Q: What is the target, and where does the binder sit?

A: It is a GNAT-family acetyltransferase from Thermosporothrix, possibly one domain of the protein. The site combines a loop bearing proline and phenylalanine with a nearby patch of aromatic and charged residues.

Q: Here is the target: MGISTVEIRFLAEEDLELVTKRFPFGGPAKHAQRLQWQRNDSALYLLAWLEGEPVGHLLIQWHGAQSVPFYTGCPDIEDFFVAYGMRSQGIGSLLLAQAEEQARQRGYSAIGLSVATRNERAQALYKRLGYRQWGPGPYLLKGTYVDALGKRQFWQDECLYLIRTLD

And here is the starting 70-residue minibinder: NYDLDDEYDLEEAVVKVVDEYFPDFNYLDVEDIYIISHDGGKIVKFKEKNGSYLVVYVSDDESYAYKEDD

In silico complex, binder last:
Amino acid sequence: MGISTVEIRFLAEEDLELVTKRFPFGGPAKHAQRLQWQRNDSALYLLAWLEGEPVGHLLIQWHGAQSVPFYTGCPDIEDFFVAYGMRSQGIGSLLLAQAEEQARQRGYSAIGLSVATRNERAQALYKRLGYRQWGPGPYLLKGTYVDALGKRQFWQDECLYLIRTLD
Amino acid sequence: NYDLDDEYDLEEAVVKVVDEYFPDFNYLDVEDIYIISHDGGKIVKFKEKNGSYLVVYVSDDESYAYKEDD
């Protein structure tokens, strides 16, 4: 099955049950919230579809990165994923290309994303696709989660911000 | 092999186990998800609205799932 059979399209209400079944982390409210963000034009949630199954996704936040400690001035790509068995088939590049085209159609001159400094493979991919480091340099991305004992725990990761200029 | 410390790989691995053990599990009834490191693998608990849990264990060597009462 070649890459030409992959369809990239945004989330529709009819997709919620299947997408929640395939990407359950974050809970069922995650995908429903993303649908609402699309309806109010604050985000676009793209999925890659192969033979009726969702095999990858990414989220575009039109108003920019919320967790980055500096102003980026462009839409932010978040939650970028391709299913384990589908990697190396160009699905990730198709998702990114569609995200870039959607931003271009909306009049943006750039689009960006955070990538962990330790994630050398992802950095190499983005740089091959024309993304370049931007901003004041490495920053800490921070968050929380609730552990098995019900205690709030903290995580952090050192990241770089990368931007691609759109023509 | 999945990288079970990568949340996306873990998600995909867990979904495959659930499809095997509880193919009719309704994720729309899930209100919370807990991820616990255990014996070189991960335990993922899906807390349902009725207070029950679907418990999933994944590791390099074995995987399984079972239901647990609150």

How are its mutants judged?

A: Each is compared with the template, the best design so far. The complexes are modeled and the binding outcomes predicted from them, so neither is measured.

Q: What do Tyr34→Glu and Ile35→Leu do in the binder's first strand?

A: Tyr34 grazes target Asp147, and Ile35 rests against target Phe25. The pair is predicted to be harmless, and the template stays. Glu34 has no lasting contact and Leu35 only brushes target Val146, so the original contacts seem dispensable here.

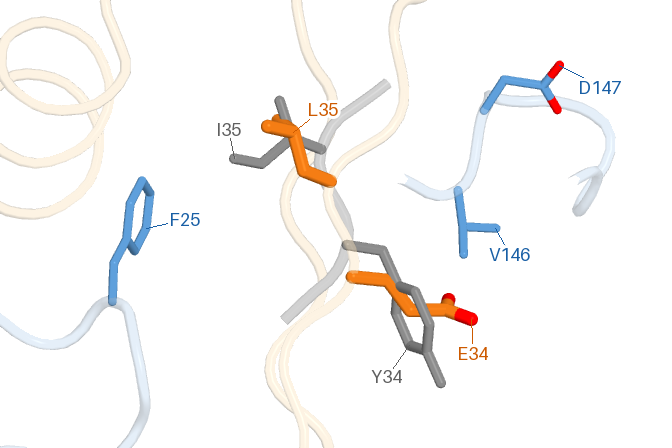
Tyr34→Glu and Ile35→Leu, with old side chains gray, new ones orange, and target Phe25, Val146 and Asp147 blue. These views use one predicted model apiece and draw its polar contacts as dashes; the text goes by what most predictions agree on, which may be fewer bonds.

Q: What about Tyr27→Lys, in a binder loop?

A: Tyr27 lies against target Thr20, Lys21 and Pro24. This mutant greatly underperforms in silico. Lysine reaches the same residues, but binder Val14 loses target Phe25. A flexible, charged chain probably covers this patch less well than a ring.

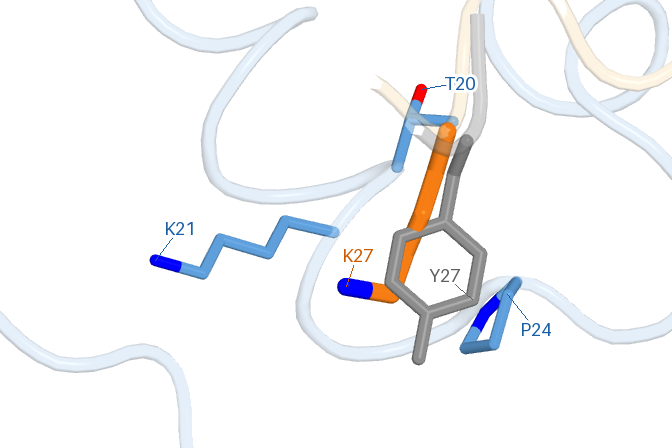
Tyr27→Lys beside target Thr20, Lys21 and Pro24.

Q: And Tyr8→Thr, in the first helix, with Ile35→Phe?

A: Tyr8 touches target Asp79 and Phe81, hydrogen bonding to the aspartate, while Ile35 meets target Phe25. The pair is predicted to impair binding. Phe35 keeps Phe25 and Thr8 keeps Phe81, but the hydrogen bond disappears, perhaps because threonine is too short. Target Arg22 also switches its salt bridge from binder Asp19 to Glu12.

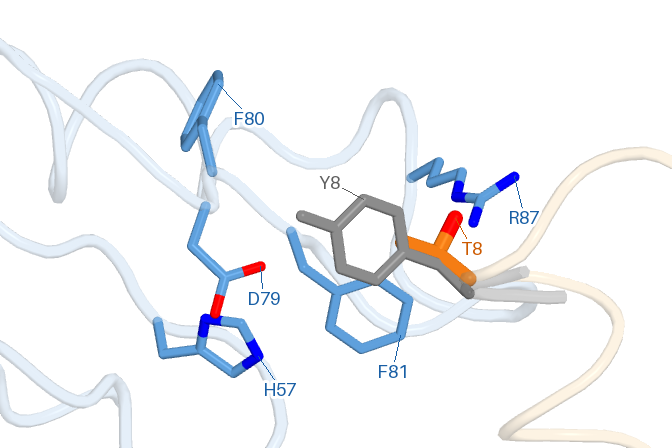
Tyr8→Thr near target Asp79 and Phe81.

Q: How do Tyr8→Ile and Leu10→Val fare?

A: In that helix, Tyr8 engages target Asp79 and Phe81, and Leu10 touches target Phe25. This mutant is far less likely to bind, by the model. Val10 retains Phe25, but Ile8 finds no stable partner, the binder shifts, and its Asp19 loses the salt bridge to target Arg22. The tyrosine may help position the helix.

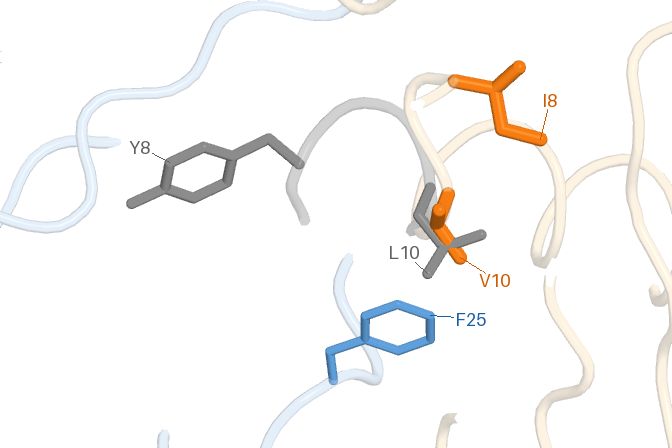
Tyr8→Ile and Leu10→Val near target Phe25, with the old binder laid onto the new pose.

Q: What happens with Glu7→Tyr and Glu11→Met?

A: Both helix residues touch target Phe25. Glu11 also contacts target Phe23 and Pro24 and hydrogen bonds to the Phe25 backbone. Binding is predicted to diminish sharply. The binder cannot be placed reliably, so its new contacts are unknown. Losing Glu11's hydrogen bond is one plausible cause.

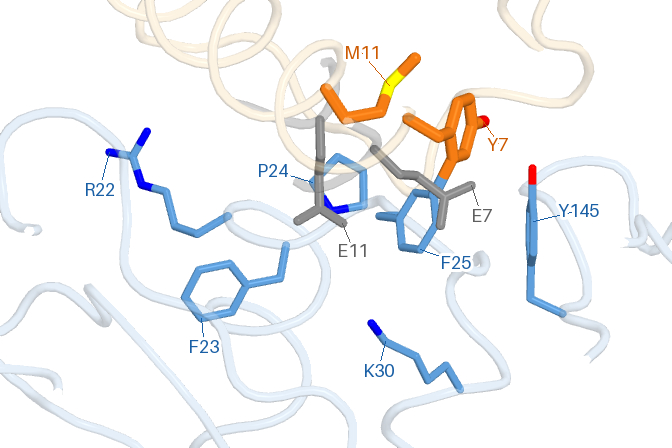
Glu7→Tyr and Glu11→Met with target Phe23, Pro24 and Phe25.

Q: And Glu11→Ile with Ile33→Asn?

A: Glu11 holds that target loop, and Ile33, in the first strand, leans on its Phe25. The combination is predicted to be very harmful. Again the binder's position is uncertain. Isoleucine cannot make the side-chain hydrogen bond, and asparagine puts a polar group by an aromatic ring, so either could contribute.

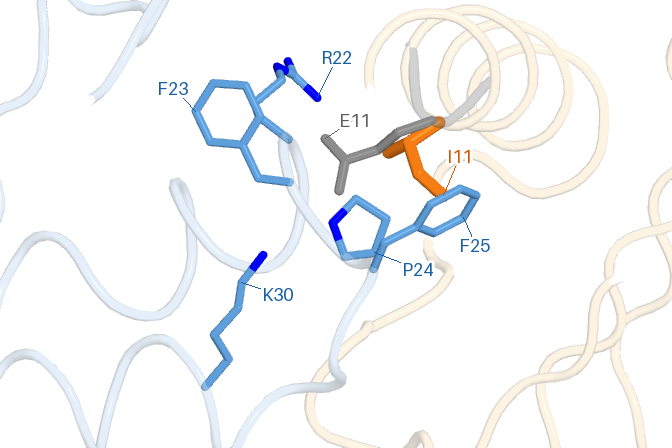
Glu11→Ile laid onto the earlier pose, near target Phe23, Pro24 and Phe25.

Q: What does Val30→Met do?

A: This binder loop valine only skims target Pro28. The mutant matches the template in silico and is not kept. Methionine reaches target Pro24, Gly27 and Pro28, while binder Tyr27 loses target Thr20, so gains and losses may cancel.

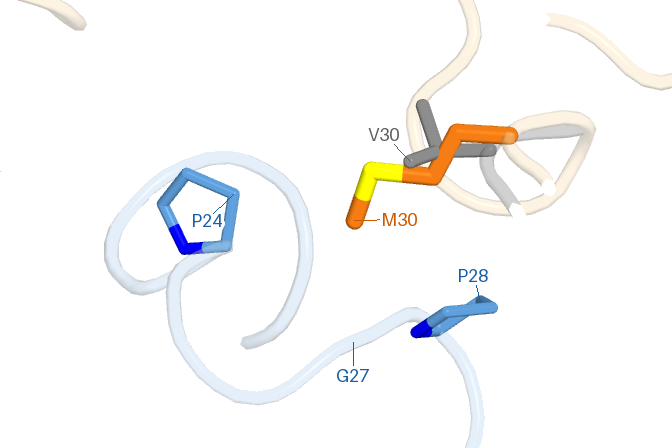
Val30→Met beside target Pro24, Gly27 and Pro28.

Q: And Ile33→Val alone?

A: Ile33 sits against target Phe25. Predicted binding is essentially unchanged, and the template stands. Valine still reaches the ring, suggesting that a smaller nonpolar side chain suffices.

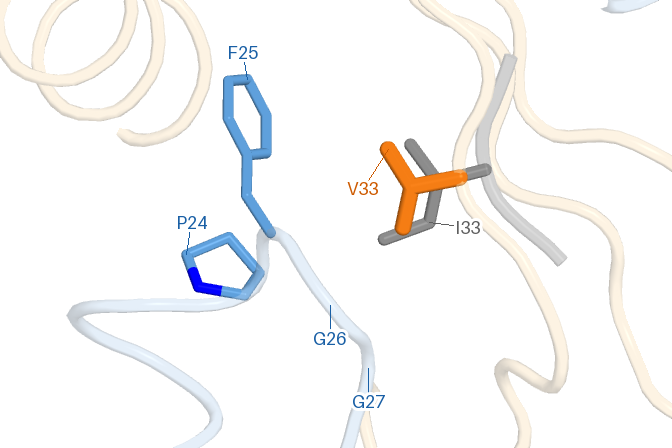
Ile33→Val near target Pro24, Phe25, Gly26 and Gly27.

Q: What about Glu7→Met with Asp9→Lys?

A: In the helix, Glu7 touches target Phe25, and Asp9 forms a salt bridge with target Arg87. The mutant outperforms in silico and becomes the template. Met7 keeps Phe25, while Lys9 lies against target Tyr84. That tyrosine gains a hydrogen bond with binder Asp5 and loses binder Asn1 and Tyr2. Methionine probably suits an aromatic neighbor better than glutamate, and lysine may ease repulsion within an acidic helix, but their effects cannot be separated.

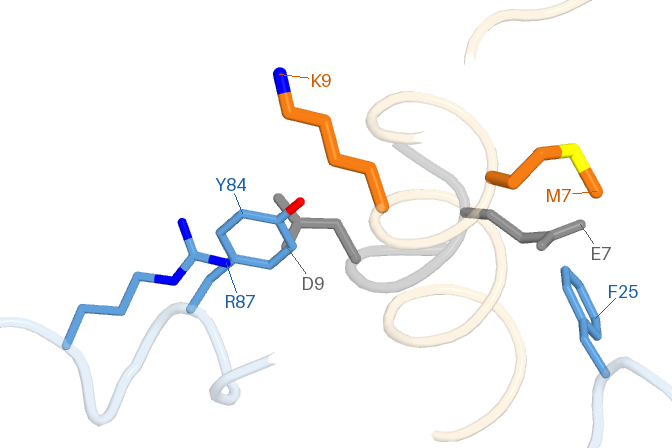
Glu7→Met and Asp9→Lys with target Phe25, Tyr84 and Arg87.

Q: On that template, what do Tyr8→Asn and Leu10→Val do?

A: Tyr8 now touches target His57, Phe81 and Tyr84 and hydrogen bonds to Asp79, while Leu10 meets target Phe25. The pair is predicted to diminish binding. Val10 keeps its partner, but Asn8 retains only Phe81. Polarity without tyrosine's reach seems insufficient, though the valine may also cost something.

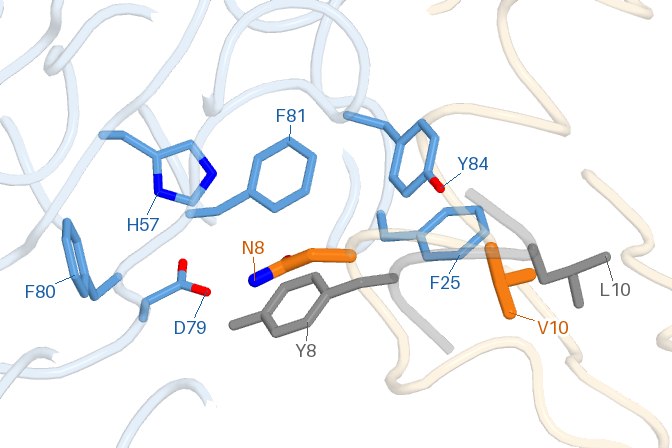
Tyr8→Asn and Leu10→Val among target Phe25, His57, Asp79, Phe81 and Tyr84.

Q: How does Tyr34→Glu fare by itself?

A: Here Tyr34 makes only glancing contact with target Ala148. The substitution is predicted to be harmless but is not adopted. Glutamate just brushes target Val146, so neither side chain appears to contribute much.

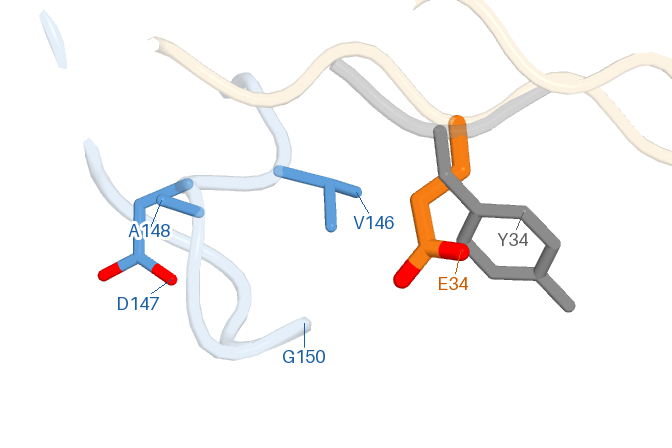
Tyr34→Glu near target Val146, Asp147 and Ala148.

Q: And Ile36→Thr, further along the strand?

A: Ile36 has no persistent target contact in this template. The substitution is predicted to improve binding and is carried forward. Thr36 settles against target Ala148, and binder Ile35 gains a backbone-to-backbone hydrogen bond with target Val146. The smaller, more polar side chain may let the strand approach more closely.

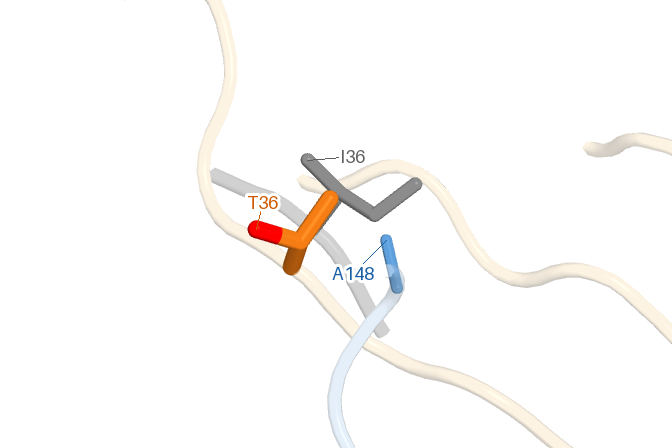
Ile36→Thr beside target Ala148.

Q: What follows from Glu11→Asp and Ile35→Phe?

A: Glu11 hydrogen bonds to the backbone of target Phe25. Ile35 touches target Phe25 and Tyr145, besides its backbone bond to Val146. By the model, this mutant is much less likely to bind. No dependable arrangement emerges. Aspartate keeps the charge but may fall short of the loop, or phenylalanine may crowd the strand.

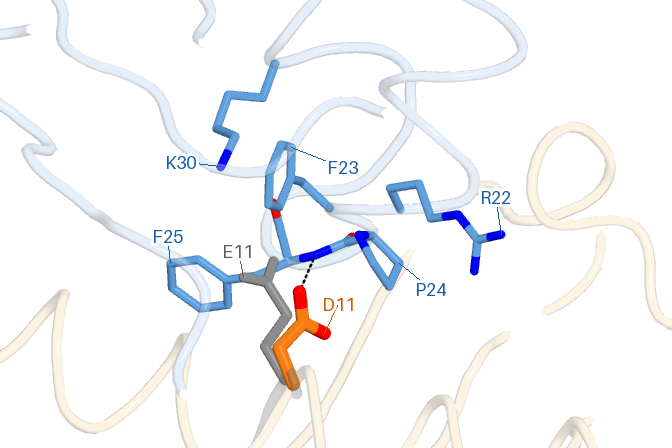
Glu11→Asp with target Phe23, Pro24 and Phe25.

Q: What about Tyr8→Leu with Lys9→Val?

A: Both residues touch target Tyr84, and Tyr8 also engages target Phe81 and Asp79. The pair is predicted to impair binding severely. Leu8 contacts Asp79 and Phe81 without the hydrogen bond, and Val9 only grazes target Phe81 and Arg87. The binder's N-terminal segment also loses target Trp155 and Gln156. Nonpolar contact alone apparently does not replace what these two residues supply.

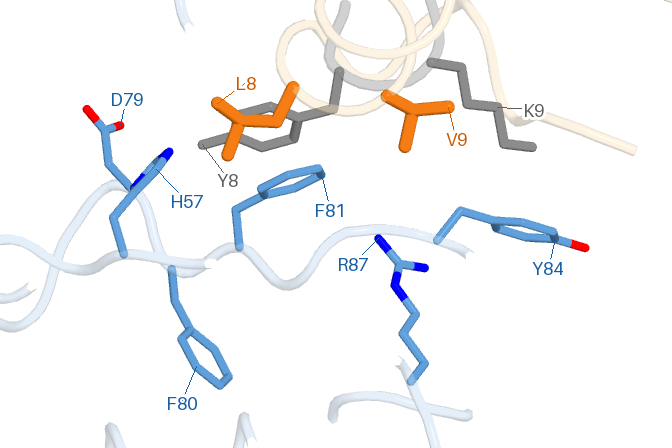
Tyr8→Leu and Lys9→Val near target Asp79, Phe81, Tyr84 and Arg87.

Q: And Tyr8→Asp with Glu11→Phe?

A: The old side chains hydrogen bond to target Asp79 and the Phe25 backbone, respectively. In silico, the mutant underperforms by a wide margin. Its placement is too uncertain to assign contacts. Asp8 could repel Asp79, and Phe11 has no side-chain group to preserve the bond to the loop.

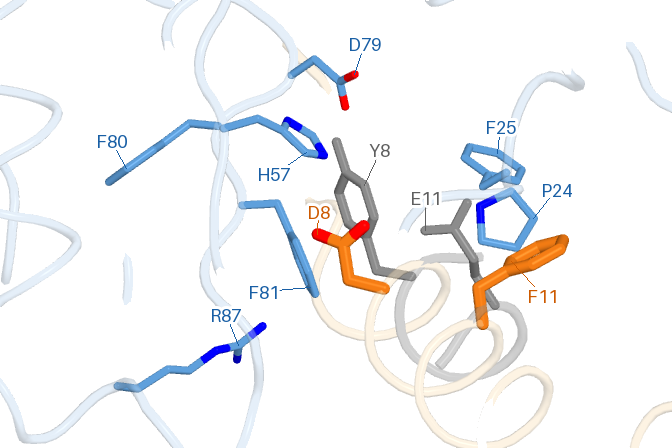
Tyr8→Asp and Glu11→Phe with target Pro24, Phe25, Asp79 and Phe81.

Q: What do Asn1→Gln and Leu28→Met do?

A: Both lie in binder loops, with Asn1 skimming target Gln156 and Leu28 resting on target Glu17 and Thr20. Together they are predicted to boost binding, and both join the template. Met28 keeps those partners and adds target Pro28, while Gln1 lightly touches target Phe154, Trp155 and Gln156. Methionine's reach is a plausible reason, but neither substitution is assessed alone.

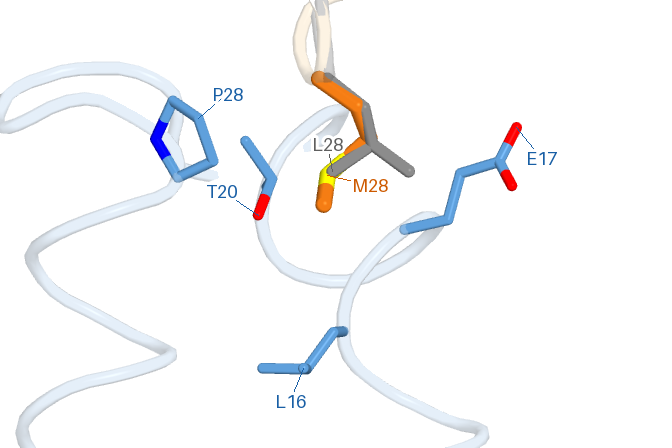
Leu28→Met beside target Leu16, Glu17, Thr20 and Pro28.

Q: How about Glu68→Leu, in the fourth strand?

A: Glu68 makes no sustained contact with the target. The substitution is predicted to be neutral, leaving the template as it is. Leucine finds no partner either, probably because this position lies outside the interface.

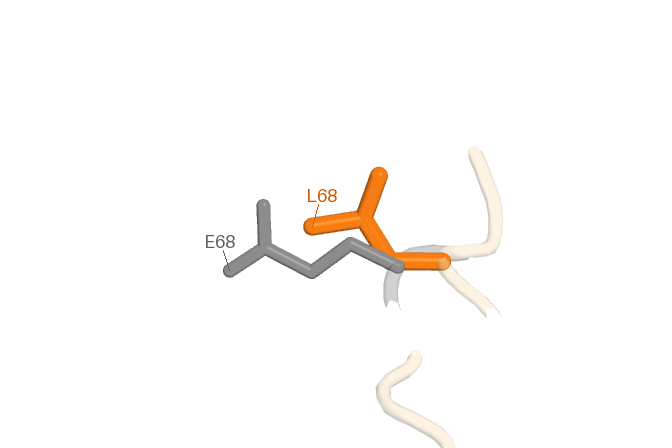
Glu68→Leu, with no target residue close enough to draw.

Q: And Val17→Thr with Tyr27→Phe?

A: Val17, in the helix, has no regular target partner, while Tyr27 covers target Thr20, Lys21 and Pro24. The mutant is about as likely to bind, by the model, and is not retained. Thr17 remains unengaged, and Phe27 covers the same patch. Set beside the lysine result, this suggests that the ring matters more than its hydroxyl.

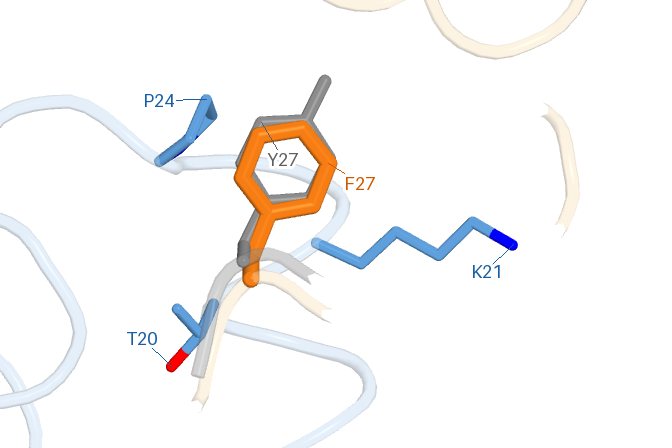
Tyr27→Phe beside target Thr20, Lys21 and Pro24.

Q: Which design comes out best overall?

A: The one carrying Asn1→Gln, Glu7→Met, Asp9→Lys, Leu28→Met and Ile36→Thr. It far outperforms the start in silico, with a confidently predicted interface. Its sequence is: QYDLDDMYKLEEAVVKVVDEYFPDFNYMDVEDIYITSHDGGKIVKFKEKNGSYLVVYVSDDESYAYKEDD

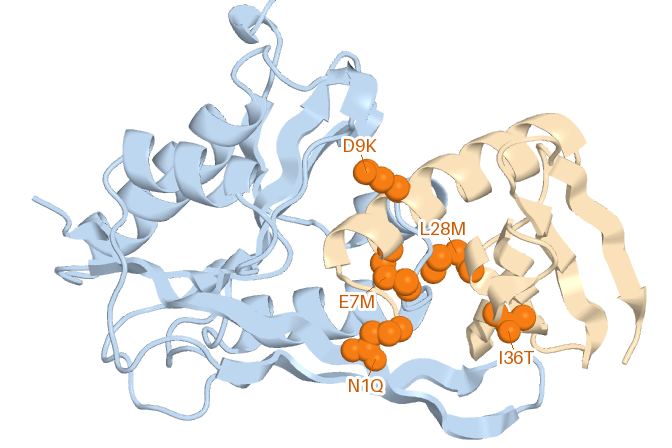
The final complex, with the target pale blue, the binder pale orange, and side chains that differ from the start as orange spheres.

Q: So what does this target want from a binder?

A: The predictions favor a nonpolar surround for target Phe25, supplied by binder Met7, Leu10, Val14, Ile33, Ile35 and Val44, with valine tolerated at 33. They also favor an aromatic ring at binder position 27 and threonine at 36, where the strand meets target Val146 and Ala148. Binder Lys9 against target Tyr84 and binder Met28 against target Pro28 belong to favored pairs, so their individual value, like Met7's, is uncertain.

Two binder side chains appear to anchor the helix: Tyr8, hydrogen bonding to target Asp79, and Glu11, reaching the backbone of target Phe25. Every mutant replacing either underperforms in silico, although each carries a second substitution. The predictions favor keeping both, even over similar residues such as aspartate at 11, and avoiding lysine in place of the ring at 27.